# Side-chain chemistry at the interface of a GldD minibinder

A binder for this site on the gliding motility lipoprotein GldD, from Bacteroidota, must cover aromatic and aliphatic side chains while accommodating the acidic and basic groups scattered among them. The effects described here, structures and outcomes alike, are model predictions that have not been tested by experiment.

Target sequence: MKKNRYIFGLALLFISAMVACKPETIMPKPRGYFKIDLPEQHTYRTFDSTGFPFTFEYPVYGNVVQDLNLIKEEKEPYWINVSFPSVNAMVYLSYKVIAPGADLNNLVIESYKLTNAHNKKADFIEAPPFTTKSGLEGVFYTVGGNAASVYQFYVTDKSKHFIRGSLYFNSTPNADSIAPAAAFLRKDIEHLIETLKFR

Starting binder, a helical protein of 86 residues: MVRSLIESAAAAVREFGFPENEDSKAELRYLYRNLIRQAIEESPGDEQAARDVEDQFLEELGEPFSDEERERLRAAGERIYDEHNS

The predicted pose of the binder on its target:
């Protein structure tokens, strides 16, 4: 089951710090019992770059960035990241055009294989399907267990456009406070998905 | 029916091994580069931290890649590290 451990292996450094380190420095401390520098509100701005086959809303504390060498080497000009420096996290977005007649089943299978590669010794993977109000469909994956949750998803119009997204946090030995940030970000990722439009 | 794509995909993936197609390998290359970049940003100046991420990725997720492809991944990782420190 090597595939089920691979993302967990890298995220294990990241995730076990979140789970194994439920620090108890929060005890009756004078001021800072637990501190995450999260925004107080979920406020959004729009990504709408000319020539992109999609638009979405993302949180104002995020930055859309692109790995120029990656997109050139892979010939994938619409792959972007949404960086969240304040919480040391990033969403990777990949985009694919569904070729007529064949590729949706394969894209869905491969998305599940990639997510399931994290599933070795995790207690469970939750994979609820969803439909946005605009009629896009997808699956939102949550990996549970002794590691902090890693969110992955795909979204498609089932005819032409397919996006896969993955949320990762930077690994730190003392990232015990990541769990509140992950919960906060889940709401913003769900908003991104809900506002996603293909054109 | 509506569940046919998802149910077929889930069942097939439970019975399949590693991803084989080029799209999945491209997704893994994407992940590789981003995880290295994150490691560098978290531990600036700690080249070993980035190298540890590379080694773990290739050990756990490297099976789809030939030796030549793994060498190209490591070269990309070195480039990312050098760009961060320039």
């Amino acid at each position: 089951m090597k595939k089920n451990r691979y993302i967990f292996g890298l995220a294990l450094l990241f995730i076990s710090a979140m789970v194994a380190c439920k620090p108890e420095t929060i005890m009756p401390k004078p001021r800072g019992y637990f501190k995450i520098d999260l925004p107080e509100q979920h406020t959004y701005r729009t990504f709408d770059s000319t020539g992109f086959p999609f638009t979405f809303e993302y949180p104002v504390y995020g930055n859309v960035v692109q790995d120029l060498n990656l997109i050139k080497e892979e010939k994938e000009p619409y792959w972007i990241n949404v960086s969240f420096p304040s919480v040391n996290a990033m969403v990777y977005l990949s985009y694919k055009v569904i070729a007529p007649g064949a590729d949706l089943n394969n894209l869905v299978i491969e998305s599940y294989k990639l997510t399931n590669a994290h599933n070795k010794k995790a207690d469970f993977i939750e994979a609820p399907p969803f439909t946005t109000k605009s009629g896009l469909e997808g699956v939102f994956y949550t990996v549970g267990g002794n590691a902090a949750s890693v969110y992955q998803f795909y979204v498609t119009d089932k005819s032409k456009h397919f996006i896969r997204g993955s949320l990762y946090f930077n690994s730190t030995p003392n990232a015990d406070s990541i769990a509140p940030a992950a919960a906060f970000l889940r709401k913003d990722i769900e908003h991104l998905i809900e506002t996603l439009k293909f054109r | 029916m509506v569940r046919s794509l998802i149910e077929s995909a889930a069942a097939a993936v439970r019975e399949f091994g590693f991803p084989e197609n080029e799209d999945s390998k491209a997704e893994l290359r994407y992940l590789y580069r981003n995880l290295i970049r994150q490691a560098i940003e978290e531990s600036p100046g700690d080249e070993q931290a980035a190298r540890d991420v590379e080694d773990q990725f290739l050990e756990e997720l490297g099976e789809p890649f030939s030796d030549e492809e793994r060498e190209r991944l490591r070269a990309a990782g070195e480039r990312i590290y050098d760009e961060h420190n320039s």

Every change is made in the binder, and each variant is built on and compared with the incumbent, the best design so far.

## Ala9 to Leu and Gln38 to Arg

Engineered into the starting design, Ala9 to Leu and Gln38 to Arg are predicted to preserve binding. As the binder repositions, residue 9 in helix 1 moves from target Ile109 to Ala117 and His118. Residue 38 in helix 2 trades its hydrogen bond with target Tyr92 for one to the Phe169 backbone. Neither change is kept.

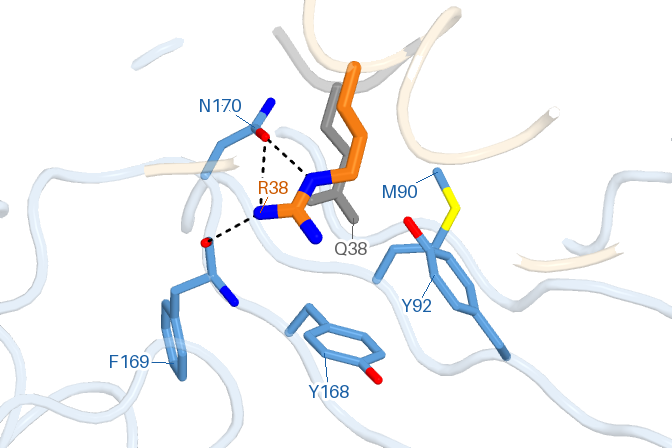
Gln38 to Arg near target Tyr92, Tyr168, Phe169 and Asn170, with the old side chain gray, the new one orange and target residues blue. Dashes in these pictures mark polar contacts in a single prediction; the text counts only contacts that most of the models share.

## Ala26 to Val and Glu83 to Asn

Once Ala26 to Val and Glu83 to Asn are introduced, the modelled interaction weakens. Ala26 in helix 2 grazes target Glu74 and Trp79, while Glu83 in helix 4 hydrogen-bonds to target Asn69. The variant cannot be placed reliably, so the cause is unresolved.

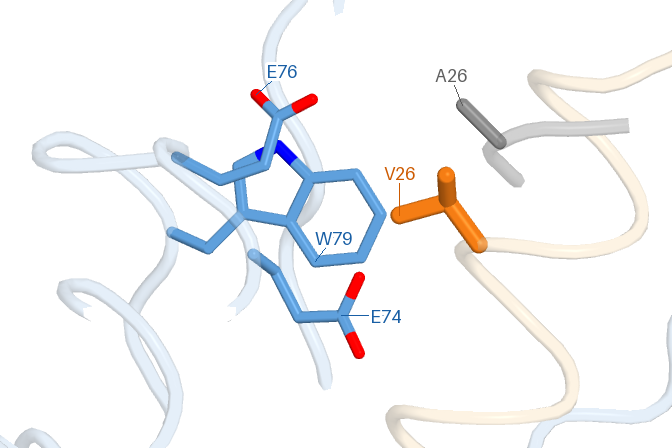
Ala26 to Val beside target Glu74, Glu76 and Trp79.

## Leu5 to Ile and Ala26 to Leu

For Leu5 to Ile with Ala26 to Leu, predicted affinity falls below the incumbent's. Leu5 in helix 1 only brushes target Asn105. No dependable structure emerges, but a second loss involving a larger residue 26 suggests limited room there.

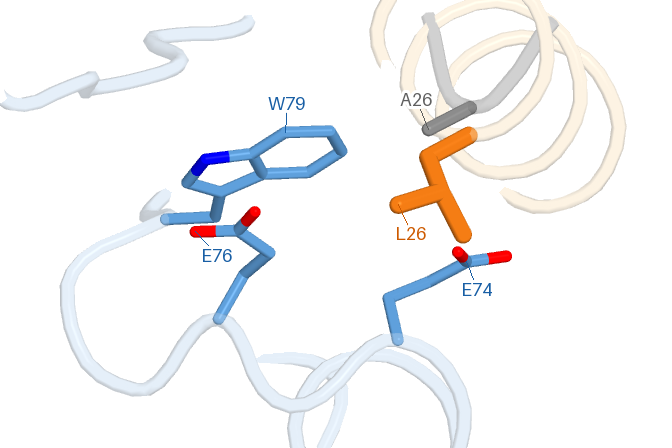
Ala26 to Leu, laid onto the earlier design's pose, near target Glu74, Glu76 and Trp79.

## Pro19 to Glu and Leu61 to Met

Carrying Pro19 to Glu and Leu61 to Met, the modelled complex appears about as stable as the incumbent. The loop residue Pro19 rests against target Lys113, while Leu61 in helix 3 has no lasting contact. The variant's placement is uncertain, and the incumbent stays.

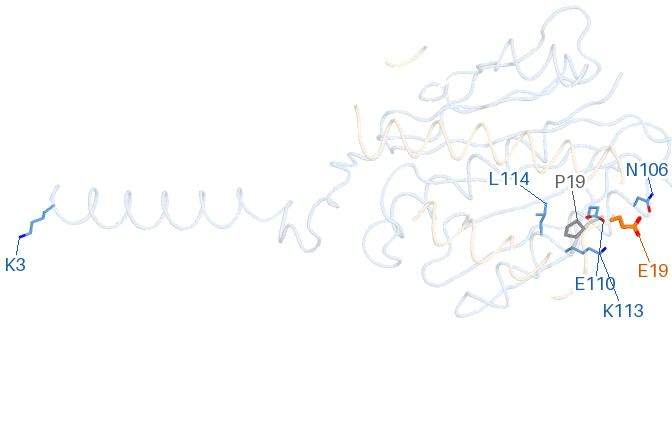
Pro19 to Glu near target Glu110, Lys113 and Leu114.

## Arg29 to Pro

With Arg29 to Pro, predicted binding weakens. Arg29 forms a salt bridge with target Glu74. Proline lacks both the charge and a backbone amide hydrogen, and may distort helix 2, although no reliable structure confirms this.

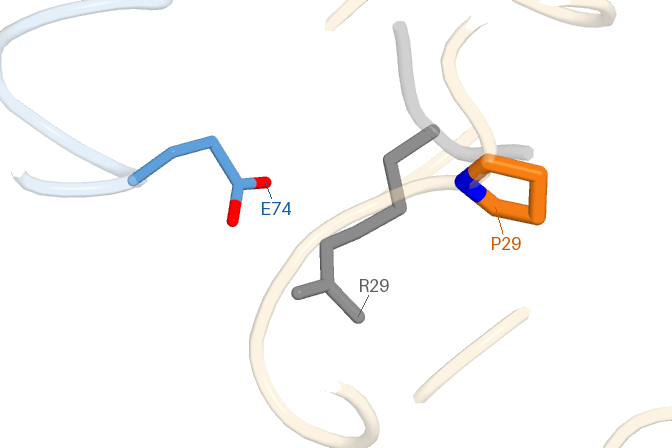
Arg29 to Pro, laid onto the earlier design's pose, beside target Glu74.

## Arg14 to Lys

Engineered into the incumbent, Arg14 to Lys is expected to preserve binding. Neither basic side chain engages the target steadily from this helix 1 position, and the change is set aside.

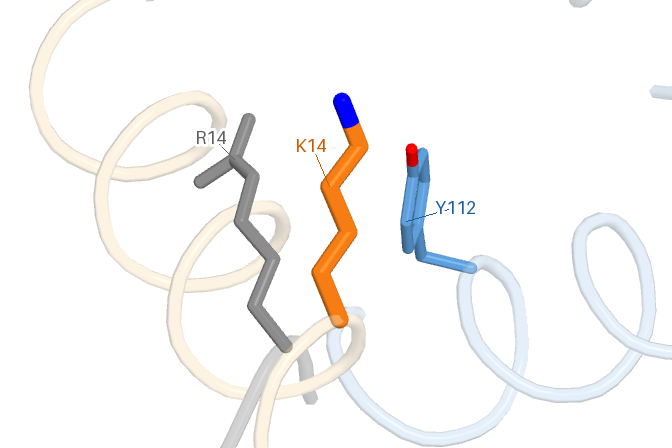
Arg14 to Lys, shown with target Tyr112.

## Asn21 to Ser and Tyr30 to Arg

Once Asn21 to Ser and Tyr30 to Arg are introduced, the predicted interaction strengthens. Arg30 in helix 2 retains tyrosine's packing against target Leu70, Trp79 and Tyr92, and its hydrogen bonds to Asn81 and the Ile80 and Leu93 backbones. A long stem with a polar tip can serve both roles. Loop residue 21 remains marginal near target Glu110. These similar contacts leave the gain unexplained, and both changes enter the incumbent.

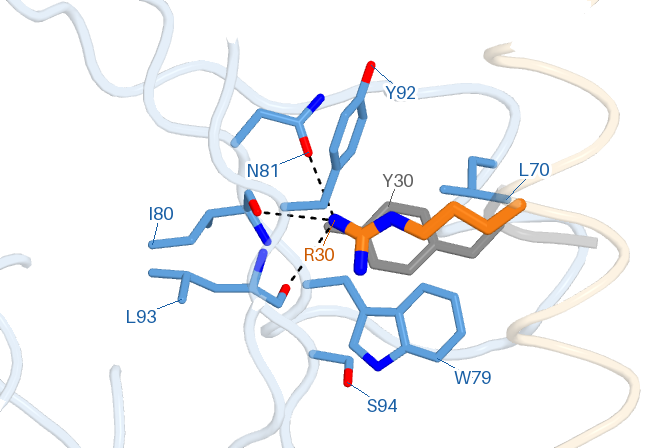
Tyr30 to Arg among target Leu70, Trp79, Ile80, Asn81, Tyr92 and Leu93.

## Arg30 to Met and Glu41 to Val

For Arg30 to Met with Glu41 to Val, computed affinity is diminished. Methionine keeps only the contact with target Tyr92 and loses the hydrogen bonds, the likely cost. Residue 41, further along helix 2, merely skims target Asn170 in either form.

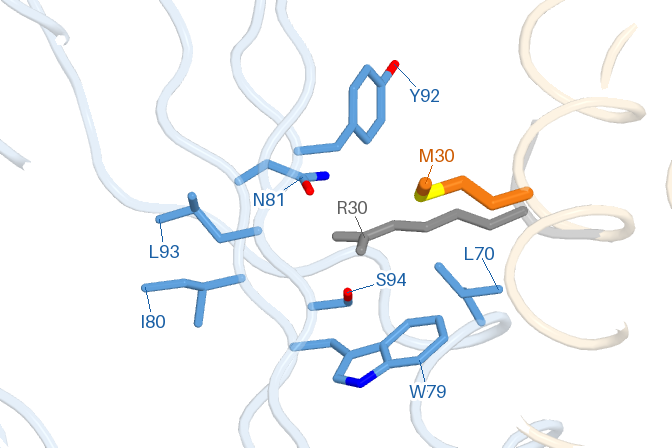
Arg30 to Met among target Leu70, Trp79, Asn81 and Tyr92.

## Glu27 to Pro and Gln38 to Asp

Carrying Glu27 to Pro and Gln38 to Asp, the modelled complex appears far less stable. Glu27 lies against target Trp79 and Leu114 and hydrogen-bonds to Ser94, while Gln38 now bonds to the target's Phe169 backbone. Proline may disrupt helix 2, and aspartate cannot donate glutamine's hydrogen bond, but no trustworthy structure tests either explanation.

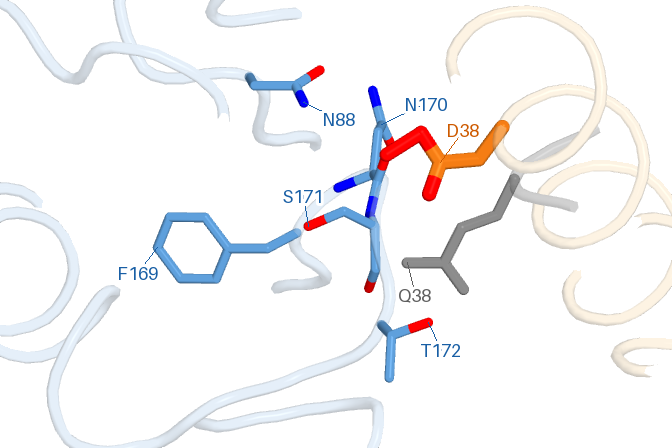
Gln38 to Asp near target Phe169, Asn170 and Ser171.

## Ile6 to Trp and Ala26 to Trp

With Ile6 to Trp and Ala26 to Trp, predicted binding weakens. Residue 6 in helix 1 makes no lasting contact either way. Trp26 reaches beyond target Trp79 to Ser94, Lys96 and Arg164, but the binder moves and its Ser24 loses a hydrogen bond to target Glu110. The added bulk may displace useful contacts.

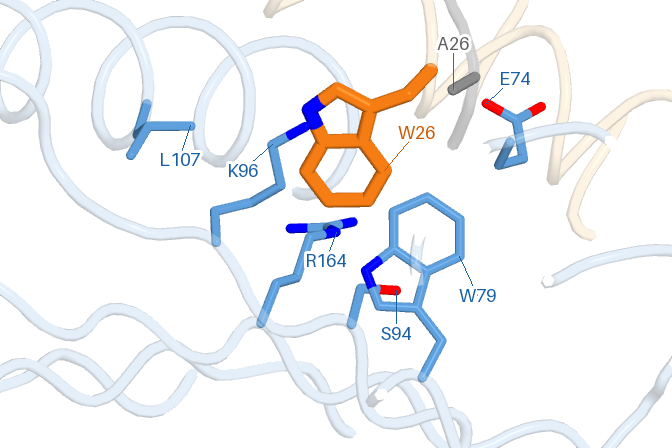
Ala26 to Trp among target Trp79, Ser94, Lys96 and Arg164.

## Glu83 to Gly and Asn85 to Ser

Engineered into helix 4, Glu83 to Gly and Asn85 to Ser are predicted to preserve binding. Glu83 by now only grazes target Asn69, and residue 85 has no firm contact, so little seems at stake. Neither change is kept.

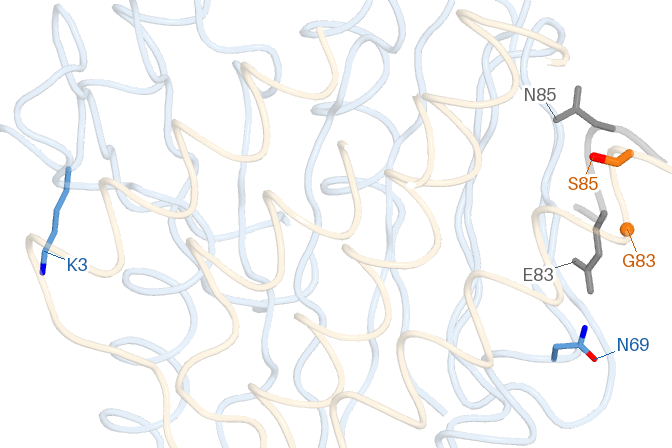
Glu83 to Gly and Asn85 to Ser, shown with target Lys3 and Asn69.

## Phe18 to Asp and Arg30 to Val

Once Phe18 to Asp and Arg30 to Val are introduced, the modelled interaction weakens sharply. The loop residue Phe18 leans on target Lys120, and valine has neither the reach nor the hydrogen-bond donors of Arg30. Either change could be responsible, and the variant's position is uncertain.

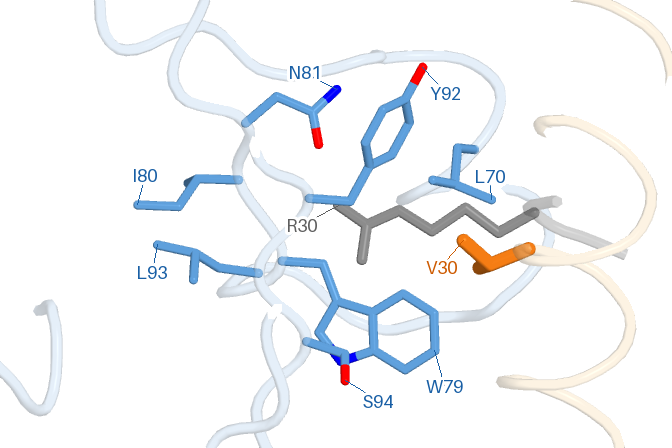
Arg30 to Val among target Leu70, Trp79, Asn81 and Tyr92.

## Asp23 to Ser and Gln38 to Arg

For Asp23 to Ser with Gln38 to Arg, predicted affinity improves. Ser23 in helix 2 gives up a salt bridge with target Lys96 but still touches it, and removes a negative charge from beside target Glu76. Arg38 hydrogen-bonds to the target backbone at Asn170 as well as Phe169. Relief of repulsion may contribute, since Arg38 brought no net gain in its earlier pairing, but neither change is isolated. Both are carried forward.

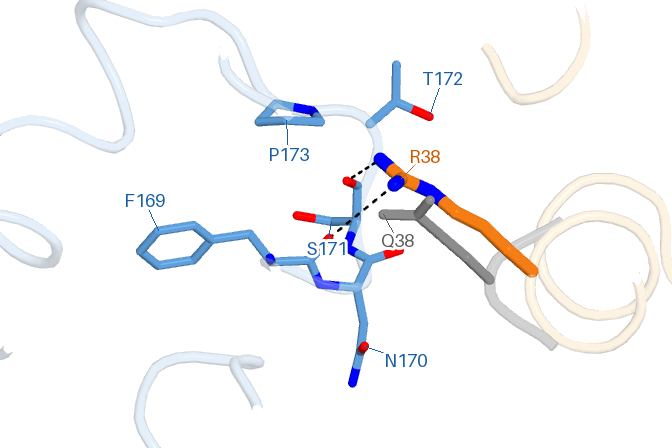
Gln38 to Arg beside target Phe169, Asn170 and Ser171.

## Leu5 to Glu

Carrying Leu5 to Glu, the modelled complex appears more stable. Leucine's packing against target Ala148 gives way to glancing contacts with Ala117, His118, Ala148 and Tyr168, while binder Leu31 gains contact with His118. Glutamate may suit a partly exposed position, though these contacts do not clearly explain the gain. This variant becomes the incumbent.

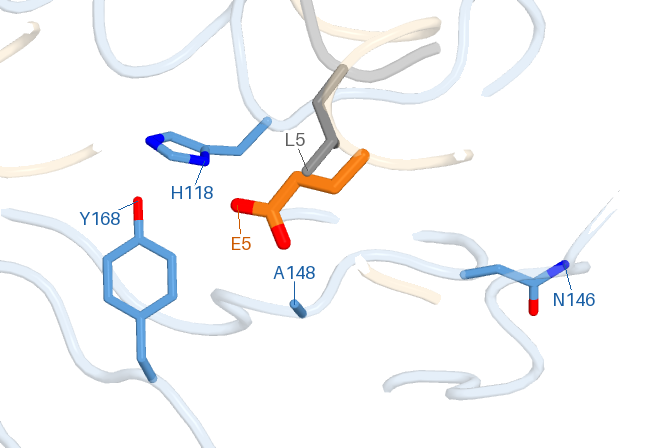
Leu5 to Glu near target His118, Ala148 and Tyr168.

## Arg29 to His and Arg79 to Pro

With Arg29 to His and Arg79 to Pro, predicted binding weakens greatly. His29 retains a hydrogen bond to target Glu74 in place of the salt bridge. Pro79 loses the bridge to target Glu73 and may deform helix 4, making it a plausible but unproven cause.

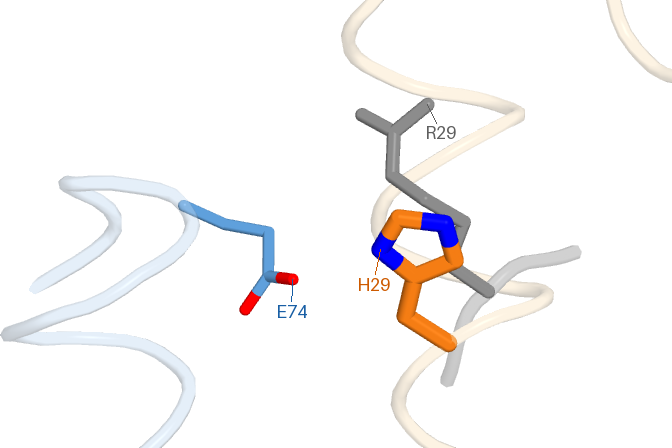
Arg29 to His beside target Glu74.

## Ser8 to Asp and Val13 to Phe

Engineered into helix 1, Ser8 to Asp and Val13 to Phe are predicted to tighten binding. Where Val13 had no lasting contact in the incumbent, phenylalanine covers target Lys113, Leu114 and Ala117, probably burying nonpolar surface. Asp8, like serine, stays peripheral near target Asn119. The binder resettles, and its Glu20 gains a salt bridge with Lys113. The pair shares the credit and is retained.

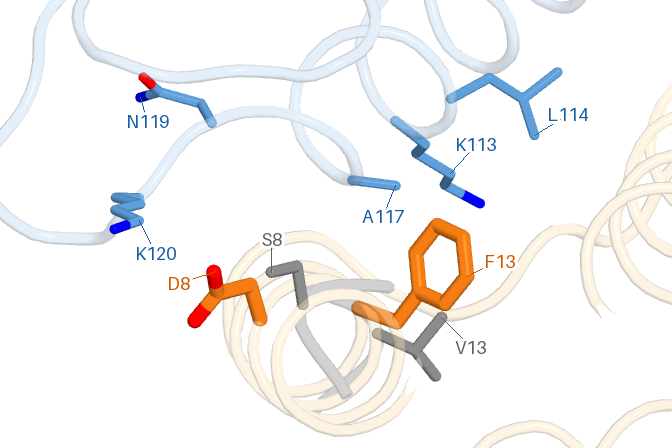
Ser8 to Asp and Val13 to Phe near target Lys113, Leu114, Ala117, Asn119 and Lys120.

## Ala9 to Leu and Ala11 to Glu

Once Ala9 to Leu and Ala11 to Glu are introduced, the predicted interaction persists essentially unaltered. Leu9 adds target His118 to its Ala117 contact, but binder Phe13 loses touch with target Lys113, perhaps offsetting this. Residue 11 remains unengaged, and the incumbent stands.

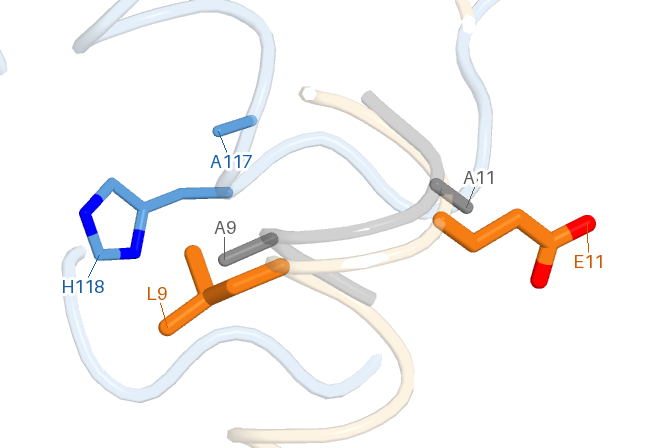
Ala9 to Leu and Ala11 to Glu, shown with target Ala117 and His118.

## Arg29 to Phe

For Arg29 to Phe, computed affinity is retained. Phenylalanine still lies against target Glu74 without a salt bridge, so that bridge seems dispensable. The earlier loss with proline here may instead reflect backbone distortion or lost packing. The incumbent keeps Arg29.

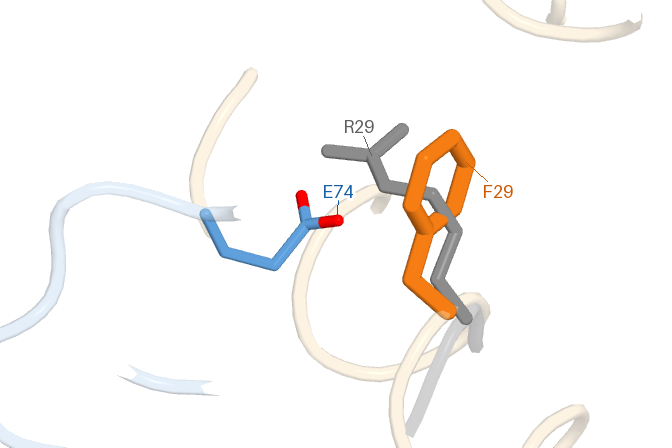
Arg29 to Phe beside target Glu74.

## The resulting design and what the site favors

The best design carries Leu5 to Glu, Ser8 to Asp, Val13 to Phe, Asn21 to Ser, Asp23 to Ser, Tyr30 to Arg and Gln38 to Arg. It is predicted to bind far better than the starting design, with a confidently modelled interface.

Final sequence: MVRSEIEDAAAAFREFGFPESESSKAELRRLYRNLIRRAIEESPGDEQAARDVEDQFLEELGEPFSDEERERLRAAGERIYDEHNS

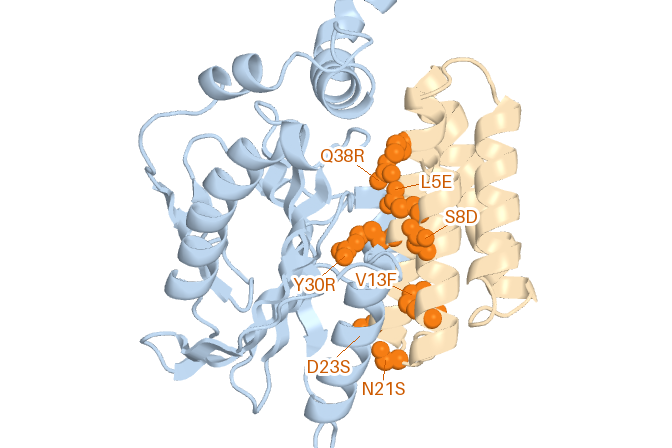
The final complex, with the target pale blue, the binder pale orange and side chains that differ from the start as orange spheres.

The predictions favor an interface centered on binder helix 2. Position 30 suits a long side chain that can both pack against target Leu70, Trp79 and Tyr92 and donate hydrogen bonds. Glu27 pairs with target Lys96 and Arg164, while binder Arg33 and Arg79 meet target Glu73 and binder Arg37 meets Asp67. Position 29 accepts arginine or phenylalanine.

In helix 1, the models favor aromatic residues at 13 and 16 against the target helix spanning Tyr112 to Ala117, and glutamate at 5, which ultimately hydrogen-bonds to target Tyr168. Binder Ser21 and Ser24 provide small polar partners for target Glu110. Arg38 has no firm contact in the final model, so its role is uncertain.

Mostly on the evidence of paired changes, the predictions argue against prolines in the contacting helices, anything bulkier than alanine at 26, purely nonpolar side chains at 30 and, more tentatively, an acidic residue at 23 beside target Glu76.